# Mutating a minibinder against firefly glutathione S-transferase

The target is glutathione S-transferase from Lampyridae.

Target sequence: MAPKLYMKYMSPPCRAVLTVARAIDLELEIIEVDDAFMRGPDILKLNPQHTIPILEDEDFILWESHAINAYLIGKYAKDDALYPSDLQQRAVIDQRMHFESGVLFPRFLDAFMPIIMGLTTQITDKCFERLDEACEFLNAFLEDRTWLAGEDVTVADASMLCTMTAIEMAIPIDSEKFPRLADWLQRGKELDFFTAVNEEILARMGEFIKKKLGM

Starting binder sequence: SEEKRKLFEDYREKYYRWKKGPRTLTPEQMAEAQRELEEAWKRYTSTMDEEQLKFVEDFGIRI

Computed backbone of the complex, before any changes:
């Protein structure tokens, strides 16, 4: 039976799992959750961190999008191209994924959570500066690299693209300041497996964000 | 607004009690915490228009 994914389409870590599943031709059973699930007893029983995405593969329950993606590639992909087993290549991919979950995504949440929850219509200067610094790091990671971890696209790019495409809706990426990041972002948005999952979702998100920020 | 911010703060307090509930509350207290969370969420989201509410729901925010 297809693995189940408890998710929401707008969530960047959920889109990261959907994006990888598409890239490896894996069909998922999508369980789009609602407020009753997110704030009710069932999510607490499945995941004590009460976050999405949550993967259920028969009896195996797993959360954390990077862990889910590593698991799905290892179990279901035809080969390991998105997550090579070479020790040094994998170490760099892991380094990028830790950057996404430890630096980029938290800074995204700090900046966007108040807007998403309807508490404000502006990103503070401090939140902008922290996201700008994260962009500077990403631009540096792309020095002498086609993709974030080397010459080929990996799971690190899939995950980072999902978060960066959300960030850029409120903070357009300055191609003069961050030329390598801007180029990577454009190339990433044209990947077939990214487009198939994300294009319509990003269009709806962009429309809403533009309206709320007065852009 | 100030009222909207107070409603959000009340929701956050109920949310944190609820999420710690499996480790800290009796079954009866947990049922109460669940009801209080649902009520606080309803009060806070009543300050939102339809578009904002749909956006919040579509993101699946943990908090």
């Amino acid at each position: 039976m297809a693995p189940k994914l408890y998710m929401k389409y707008m969530s960047p870590p959920c889109r990261a799992v959907l994006t990888v599943a598409r890239a490896i031709d894996l069909e998922l059973e999508i369980i789009e959750v609602d407020d009753a699930f997110m704030r009710g007893p069932d999510i607490l029983k499945l995941n004590p961190q009460h976050t999405i995405p949550i993967l259920e593969d028969e009896d195996f329950i797993l959360w954390e999008s990077h862990a889910i993606n590593a698991y799905l590639i290892g179990k279901y992909a035809k080969d390991d191209a998105l997550y090579p087993s070479d020790l040094q290549q994998r170490a760099v991919i892991d380094q990028r994924m830790h950057f996404e979950s430890g630096v980029l995504f938290p800074r995204f949440l700090d900046a966007f959570m108040p807007i998403i929850m309807g508490l404000t219509t502006q990103i503070t200067d401090k939140c902008f500066e922290r996201l700008d610094e994260a962009c500077e790091f990403l631009n540096a990671f792309l020095e002498d690299r086609t993709w974030l971890a080397g010459e080929d696209v990996t799971v690190a790019d899939a995950s980072m693209l999902c978060t960066m495409t959300a960030i850029e809706m409120a903070i357009p990426i300055d191609s003069e300041k961050f030329p390598r990041l801007a180029d990577w972002l454009q190339r990433g948005k044209e990947l077939d497996f990214f487009t198939a999952v994300n294009e319509e979702i990003l269009a709806r998100m962009g429309e809403f964000i533009k309206k709320k920020l007065g852009m | 607004s100030e009222e909207k911010r107070k409603l959000f703060e009340d929701y956050r307090e109920k949310y944190y009690r609820w999420k710690k509930g499996p480790r800290t509350l009796t079954p009866e207290q947990m049922a109460e915490a669940q009801r209080e969370l649902e009520e606080a969420w309803k009060r806070y989201t009543s300050t939102m228009d339809e578009e904002q509410l749909k956006f919040v729901e579509d993101f699946g925010i943990r908090i």

All structures and outcomes here are computed rather than measured, with each effect drawn from a comparison of predicted interfaces.

1. What happens when the starting binder takes Glu51 to Asp, Glu57 to Lys and Ile63 to Leu? Result: The mutations are predicted to stabilize the complex, and this design becomes the template, the best so far and the basis for further changes. In helix 3, Glu57 sits near the target's like-charged Asp35, whereas Lys57 forms a salt bridge with it. Asp51 keeps a salt bridge to target Lys211 and adds contact with Phe208, while Leu63 keeps its predecessor's contacts. Turning repulsion into attraction plausibly helps, though no mutation is tested alone.

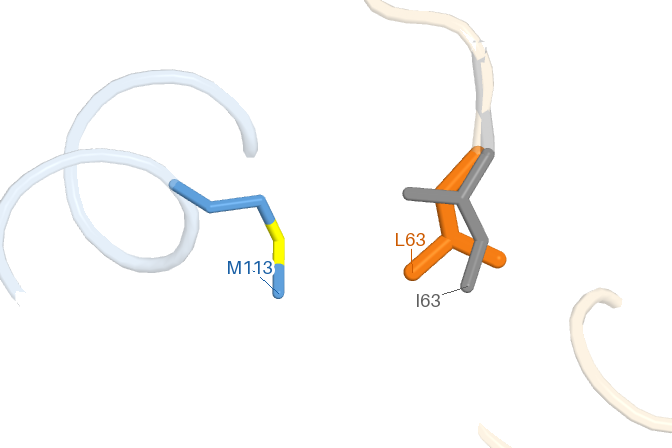
Ile63 to Leu beside target Met113, with the old side chain gray, the new one orange and the target blue. Here and below, any dashes link polar atoms that lie close in one sampled model; the text follows the consensus of the predictions, so the two can differ.

2. How does the template respond to Trp18 to Phe, Tyr44 to Phe and Phe55 to Arg? Result: Predicted binding diminishes sharply, so the template stays. The variant cannot be placed reliably, leaving its contacts unknown. In the template, Phe55 rests against the target's Ile116, Met205, Phe208 and Ile209, a nonpolar patch likely to suit arginine poorly. The other mutations shrink a ring and remove a hydroxyl, and may also contribute.

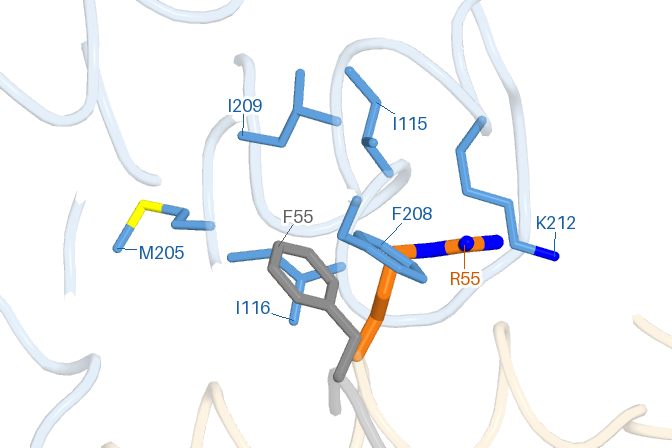
Phe55 to Arg, overlaid on the earlier pose, near target Ile116, Met205, Phe208 and Ile209.

3. What follows from Tyr11 to Arg, Tyr44 to Phe and Arg62 to Val? Result: The variant comes out far behind in the prediction and is dropped. Each mutation removes a hydrogen bond to the target: from position 11 to Arg39, from 44 to the Met117 backbone, and from 62 to the Gln49 backbone. Phe44 still lies against target Met117 and Leu119, but lacks a hydroxyl to donate. The combined polar losses may explain the decline.

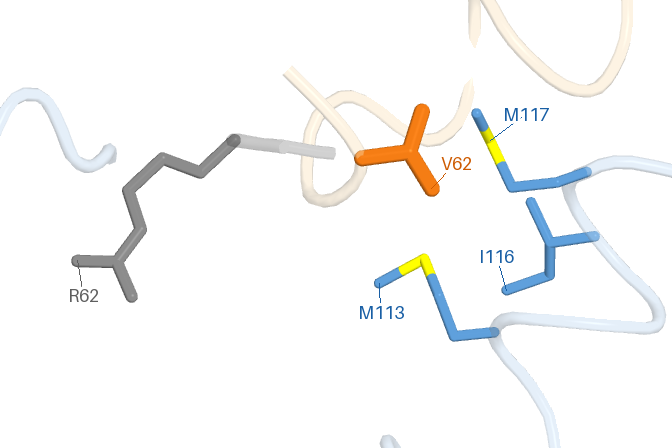
Arg62 to Val, with the old binder overlaid on the new pose, and target Met113, Ile116 and Met117.

4. What is the effect of Tyr44 to Leu, Asp51 to Glu and Lys57 to Glu? Result: The set is predicted to destabilize the complex greatly and is not kept. Leu44 still touches target Met117 but loses the hydrogen bond to its backbone and the contact with Leu119. Glu51 retains the salt bridge to target Lys211, while Glu57 again puts a negative charge beside target Asp35. That repulsion and the missing tyrosine are both likely costs.

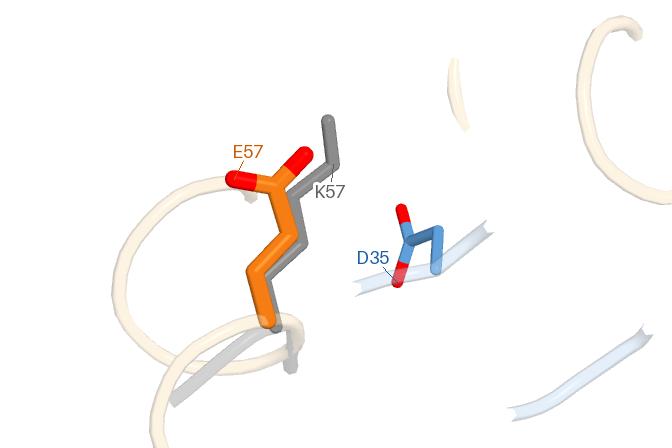
Lys57 to Glu beside target Asp35.

5. How does the binder fare with Phe8 to Ile, Leu37 to Glu and Trp41 to Asp? Result: It falls far behind the template in the prediction. No dependable pose emerges, so only the old contacts offer clues. Binder Trp41 spans the target's Asp35, Arg39 and Met117, and a small acid would probably cover less of them while repelling Asp35. The template's Phe8 and Leu37 also rest on the target, so the cause remains open.

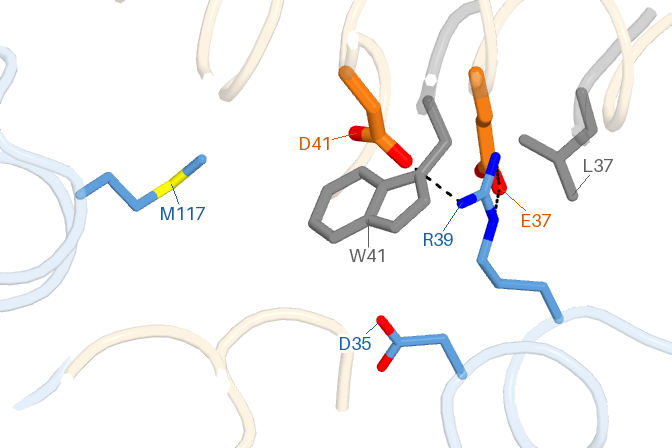
Trp41 to Asp and Leu37 to Glu, with target Asp35, Arg39 and Met117.

6. What comes of Asp51 to Trp, Ile61 to Met and Leu63 to Tyr? Result: These mutations are predicted to diminish binding greatly and are discarded. Trp51 lies against target Phe208 and Lys211 but cannot form the old salt bridge. In the binder's terminal loop, Met61 preserves the isoleucine's contacts, while Tyr63 loses a backbone hydrogen bond to target Arg39. The added bulk apparently fails to repay the lost polar interactions.

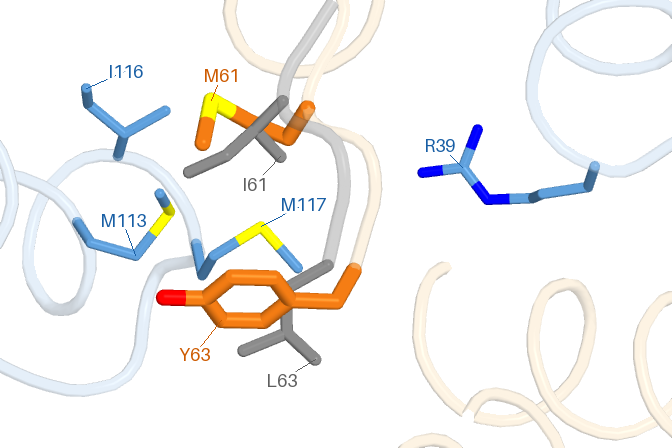
Ile61 to Met and Leu63 to Tyr, with target Arg39, Met113, Ile116 and Met117.

7. Where do Arg5 to Asn, Ile61 to Val and Arg62 to Ala leave the design? Result: They are predicted to boost binding, and all three enter the template. Val61 keeps its backbone hydrogen bond to target Arg39 and its contact with Met113 and Ile116, though not Met117. Ala62 gives up the arginine's interactions with target Gln49, His50 and Thr51, and Asn5 only grazes target Leu119. The contacts, mostly losses, do not explain the gain.

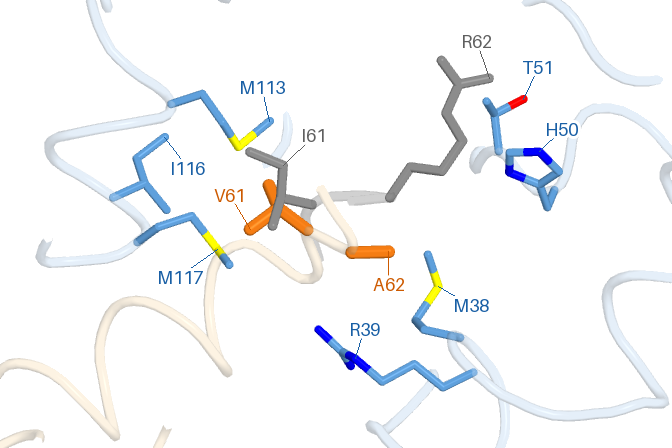
Ile61 to Val and Arg62 to Ala, with target Arg39, His50, Thr51, Met113, Ile116 and Met117.

8. What happens with Phe8 to Leu, Gln52 to Arg and Ala62 to Ser? Result: The variant comes out behind in the prediction, and the template stands. Arg52 keeps the hydrogen bonds to the target backbone at Ile115 and Ile116, but now rests against Lys212 without bonding to it. Leu8 no longer reaches target Met117, and Ser62 makes little contact. Binder Phe55 and Phe59 also lose target Ile209 and Met205, respectively, so thinner nonpolar packing may be responsible.

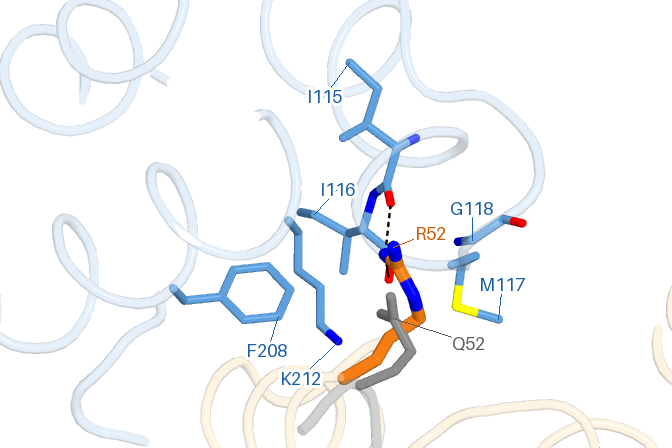
Gln52 to Arg among target Ile115, Ile116, Gly118, Phe208 and Lys212.

9. How do Trp18 to Phe, Gln52 to Asn and Val56 to Ala affect the complex? Result: Predicted stability is essentially unchanged, and the template is retained. Phe18 still covers target Arg39, Gly40 and Leu44, though not Ile43, and Asn52 reproduces the glutamine's hydrogen bonds with a shorter amide. Ala56 largely withdraws from target Ile116 and Met117. New salt bridges from binder Asp49 and Asp51 to target Lys212 may offset the losses.

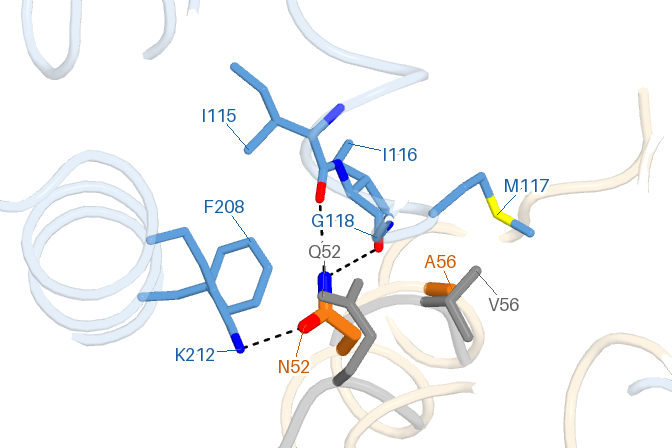
Gln52 to Asn and Val56 to Ala, with target Ile115, Ile116, Met117 and Lys212.

10. What does a round of Trp41 to Tyr, Tyr44 to Met and Phe59 to Tyr produce? Result: The complex is predicted to be much less stable, so none is adopted. The binder's placement is too uncertain to read new contacts. Methionine cannot supply the hydrogen bond that Tyr44 gives the target's Met117 backbone, Tyr41 offers a smaller ring, and Tyr59 brings a hydroxyl to a position facing target Met10, Ile116 and Met205. Any of these could matter.

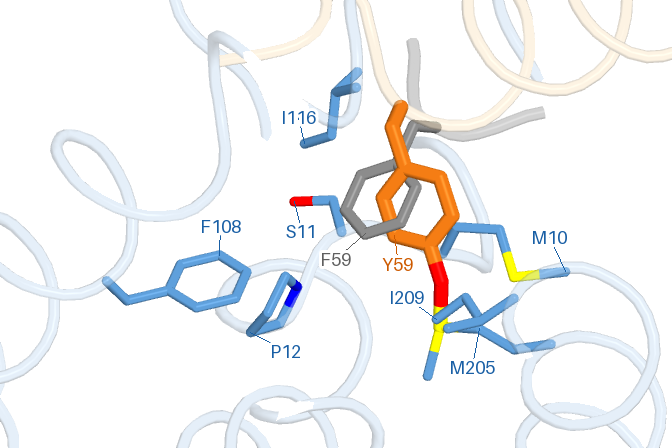
Phe59 to Tyr near target Met10, Pro12, Phe108, Ile116 and Met205.

11. What follows from Lys20 to Arg, Gln34 to Asn and Leu37 to Phe? Result: The variant comes out about level in the prediction and is not carried forward. Binder position 20 has no lasting target contact either way. The shorter Asn34 loses a hydrogen bond to the backbone of target Arg39, but binder Trp18 gains one, perhaps compensating. Phe37 leans on that same arginine, as leucine does.

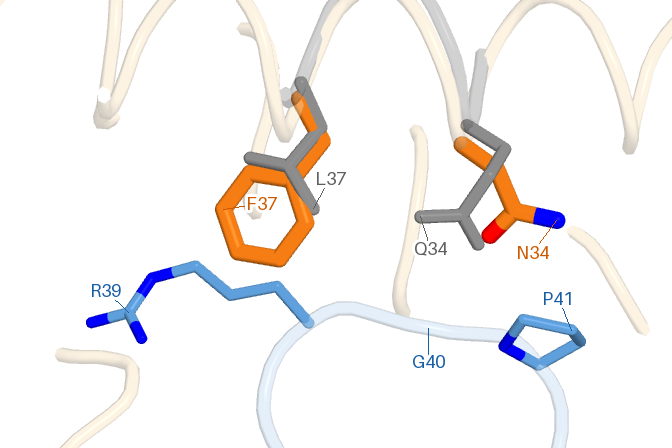
Gln34 to Asn and Leu37 to Phe beside target Arg39, Gly40 and Pro41.

12. How does the template take Lys4 to Gln, Trp18 to Tyr and Leu63 to Arg? Result: The trio is predicted to destabilize the complex severely and is set aside. Without a trustworthy pose, the reason is unclear. In the template, Lys4 bonds to the backbone of target Gly118, Trp18 covers a patch including target Ile43 and Leu44, and Leu63 brushes target Met113. A smaller ring alone seems an insufficient explanation, since Phe18 is tolerated in round 9.

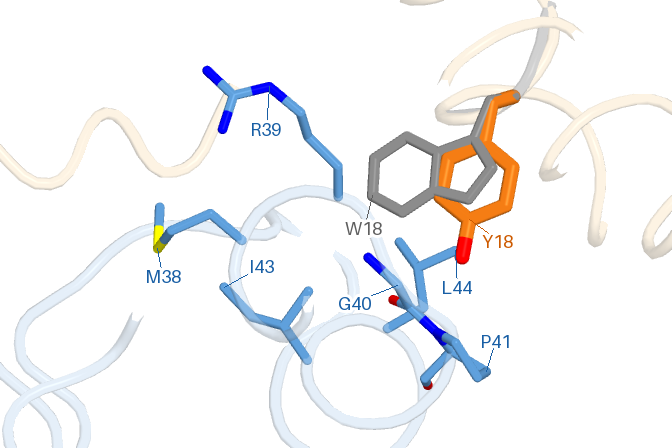
Trp18 to Tyr, overlaid on the earlier pose, near target Arg39, Gly40, Ile43 and Leu44.

13. What is the effect of Phe8 to Tyr, Met30 to Val and Leu63 to Phe? Result: Predicted binding diminishes, and the template remains. Tyr8 keeps the contacts with target Met117 and Leu119, while binder positions 30 and 63 hardly engage the target before or after. The cost may be indirect: binder Pro22, Phe55 and Phe59 lose target Leu44, Ile209 and Met205, respectively, although other nonpolar contacts appear.

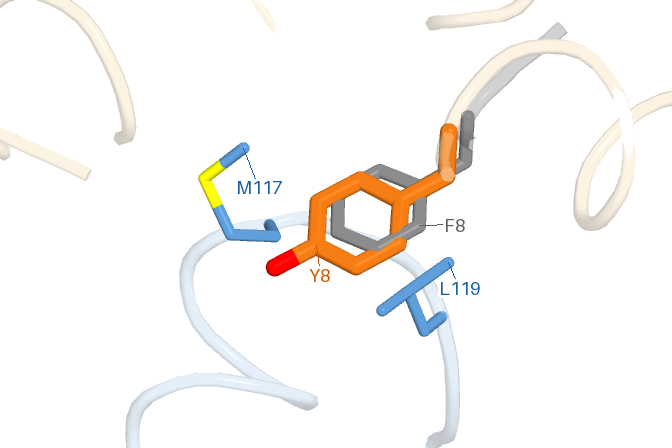
Phe8 to Tyr beside target Met117 and Leu119.

14. What comes of Trp18 to Tyr, Trp41 to Tyr and Gly60 to Asp? Result: This design lands far behind in the prediction and is dropped. Tyr18 holds only target Gly40, losing Arg39, Ile43 and Leu44. Tyr41 still hydrogen-bonds to target Asp35 but no longer packs against it or Met117. Reduced coverage by the two rings is a reasonable explanation, though Asp60, which scarcely meets the target, could also strain a loop shaped around glycine.

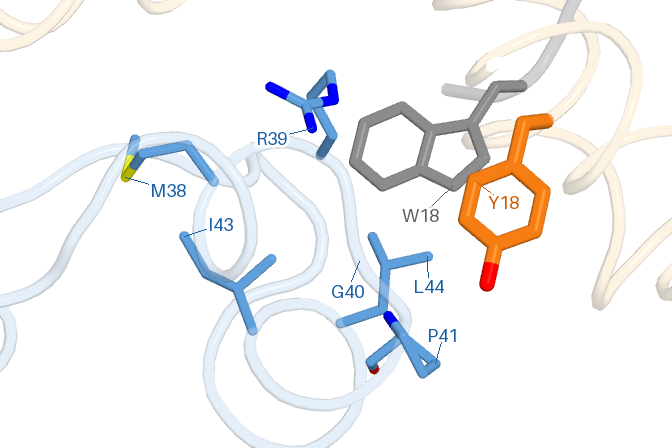
Trp18 to Tyr with target Arg39, Gly40, Ile43 and Leu44.

15. How does the binder fare with Lys19 to Arg, Tyr44 to His and Phe59 to Tyr? Result: The mutations are predicted to destabilize the complex and are not kept. Arg19 rests on target His50 just as lysine does. His44 preserves the hydrogen bond to the target's Met117 backbone but loses Leu119, and Tyr59 loses target Met205. The salt bridge from binder Lys57 to target Asp35 also disappears, so several modest losses may add up.

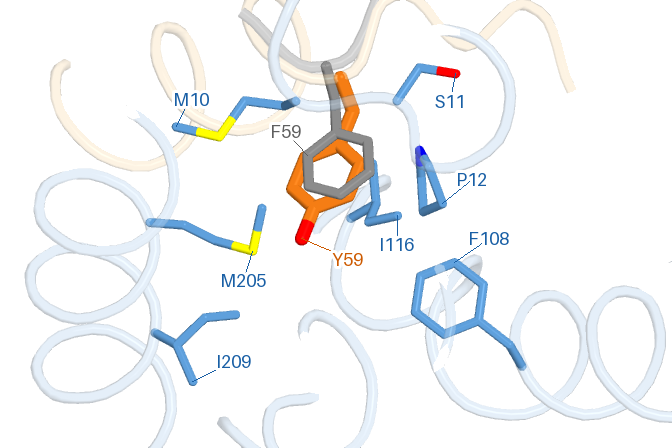
Phe59 to Tyr with target Met10, Ile116, Met205 and Ile209.

16. What happens with Leu37 to Glu, Trp41 to Arg and Ala62 to Glu? Result: Binding is predicted to diminish steeply, leaving the template in place. Glu37 gains a salt bridge to target Arg39, and Glu62 a hydrogen bond to target His50. However, Arg41 abandons target Asp35 and Met117 and brings a like charge close to Arg39, while binder Tyr11 and Tyr15 lose their hydrogen bonds. The new polar pairs seem a poor trade for these aromatic contacts.

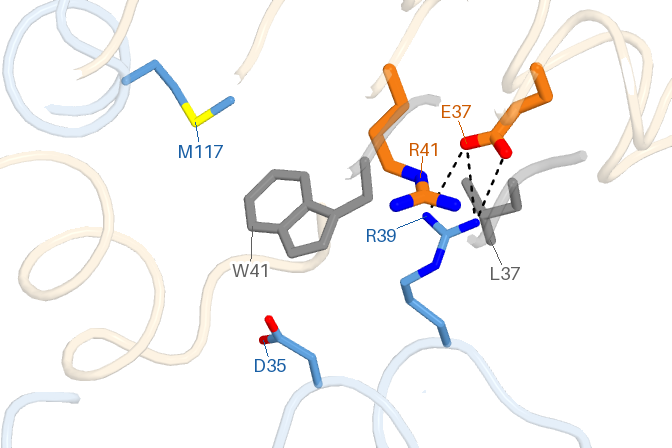
Trp41 to Arg and Leu37 to Glu, with target Asp35, Arg39 and Met117.

17. Where do Val56 to Ala, Val61 to Gly and Ala62 to Gly leave the design? Result: It comes out far behind the template in the prediction. Ala56 only skims target Ile116 and Met117, and Gly61 loses both the packing against target Met113 and Ile116 and the backbone hydrogen bond to Arg39. Because Ala56 is tolerated in round 9, suspicion falls more on the adjacent glycines, which may leave the loop too flexible.

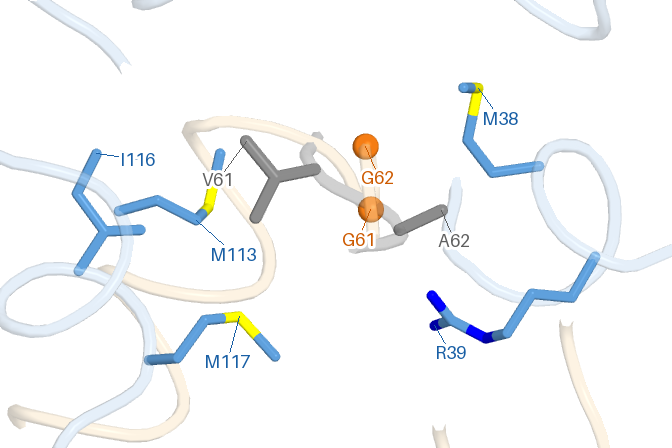
Val61 to Gly and Ala62 to Gly, with target Met38, Arg39, Met113, Ile116 and Met117.

18. How do Tyr11 to Gln, Gln52 to His and Phe55 to Leu affect the complex? Result: They are predicted to destabilize it greatly and are discarded. Gln11 misses the hydrogen bond to target Arg39. His52 bonds to the target backbone at Ile116 and Gly118 but lets go of Ile115 and Lys212. Leu55 retains target Phe208 while losing Ile116 and Ile209. Polar and nonpolar losses probably share the responsibility.

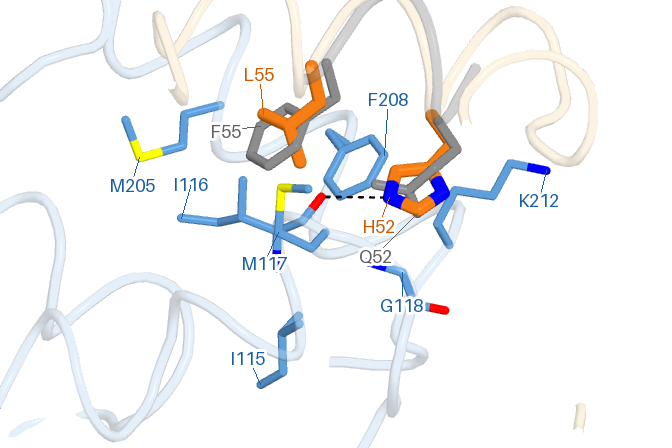
Gln52 to His and Phe55 to Leu, with target Ile115, Ile116, Gly118, Phe208 and Lys212.

The best design overall is the template from round 7, which carries Arg5 to Asn, Glu51 to Asp, Glu57 to Lys, Ile61 to Val, Arg62 to Ala and Ile63 to Leu. It comes out far ahead of the starting binder in the prediction, with a confidently modelled interface.

Final binder sequence: SEEKNKLFEDYREKYYRWKKGPRTLTPEQMAEAQRELEEAWKRYTSTMDEDQLKFVKDFGVAL

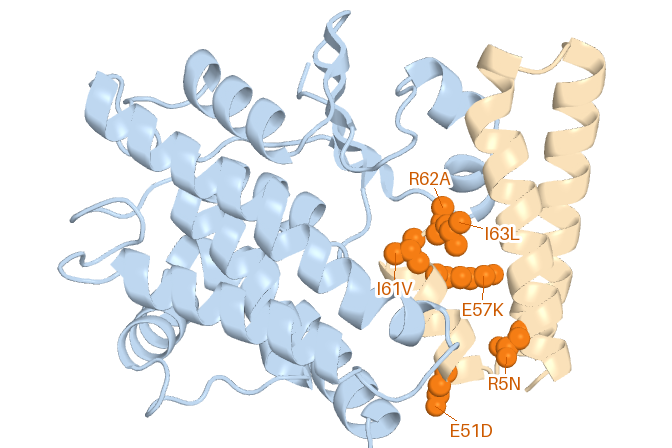
The final complex, with the target pale blue, the binder pale orange and side chains that differ from the start as orange spheres.

Since mutations always come in groups, this target's preferences are inferences. The predictions favor nonpolar cover around target Ile116, Met117, Leu119 and Phe208, supplied by binder phenylalanines at 8, 55 and 59 and valines at 56 and 61. Around target Arg39 they favor large rings, with tryptophan at binder position 41 and tryptophan or phenylalanine at 18.

The favored polar partners on the binder are Lys57 opposite target Asp35, an amide at 52 for the target's backbone and Lys212, and tyrosines at 11, 15 and 44 for target Arg39, His50 and the Met117 backbone. The predictions argue against sets that give the binder an acid at 57, a charge at 41 or 55, tyrosine at 18, 41 or 59, a replacement for Tyr44, or paired glycines at 61 and 62.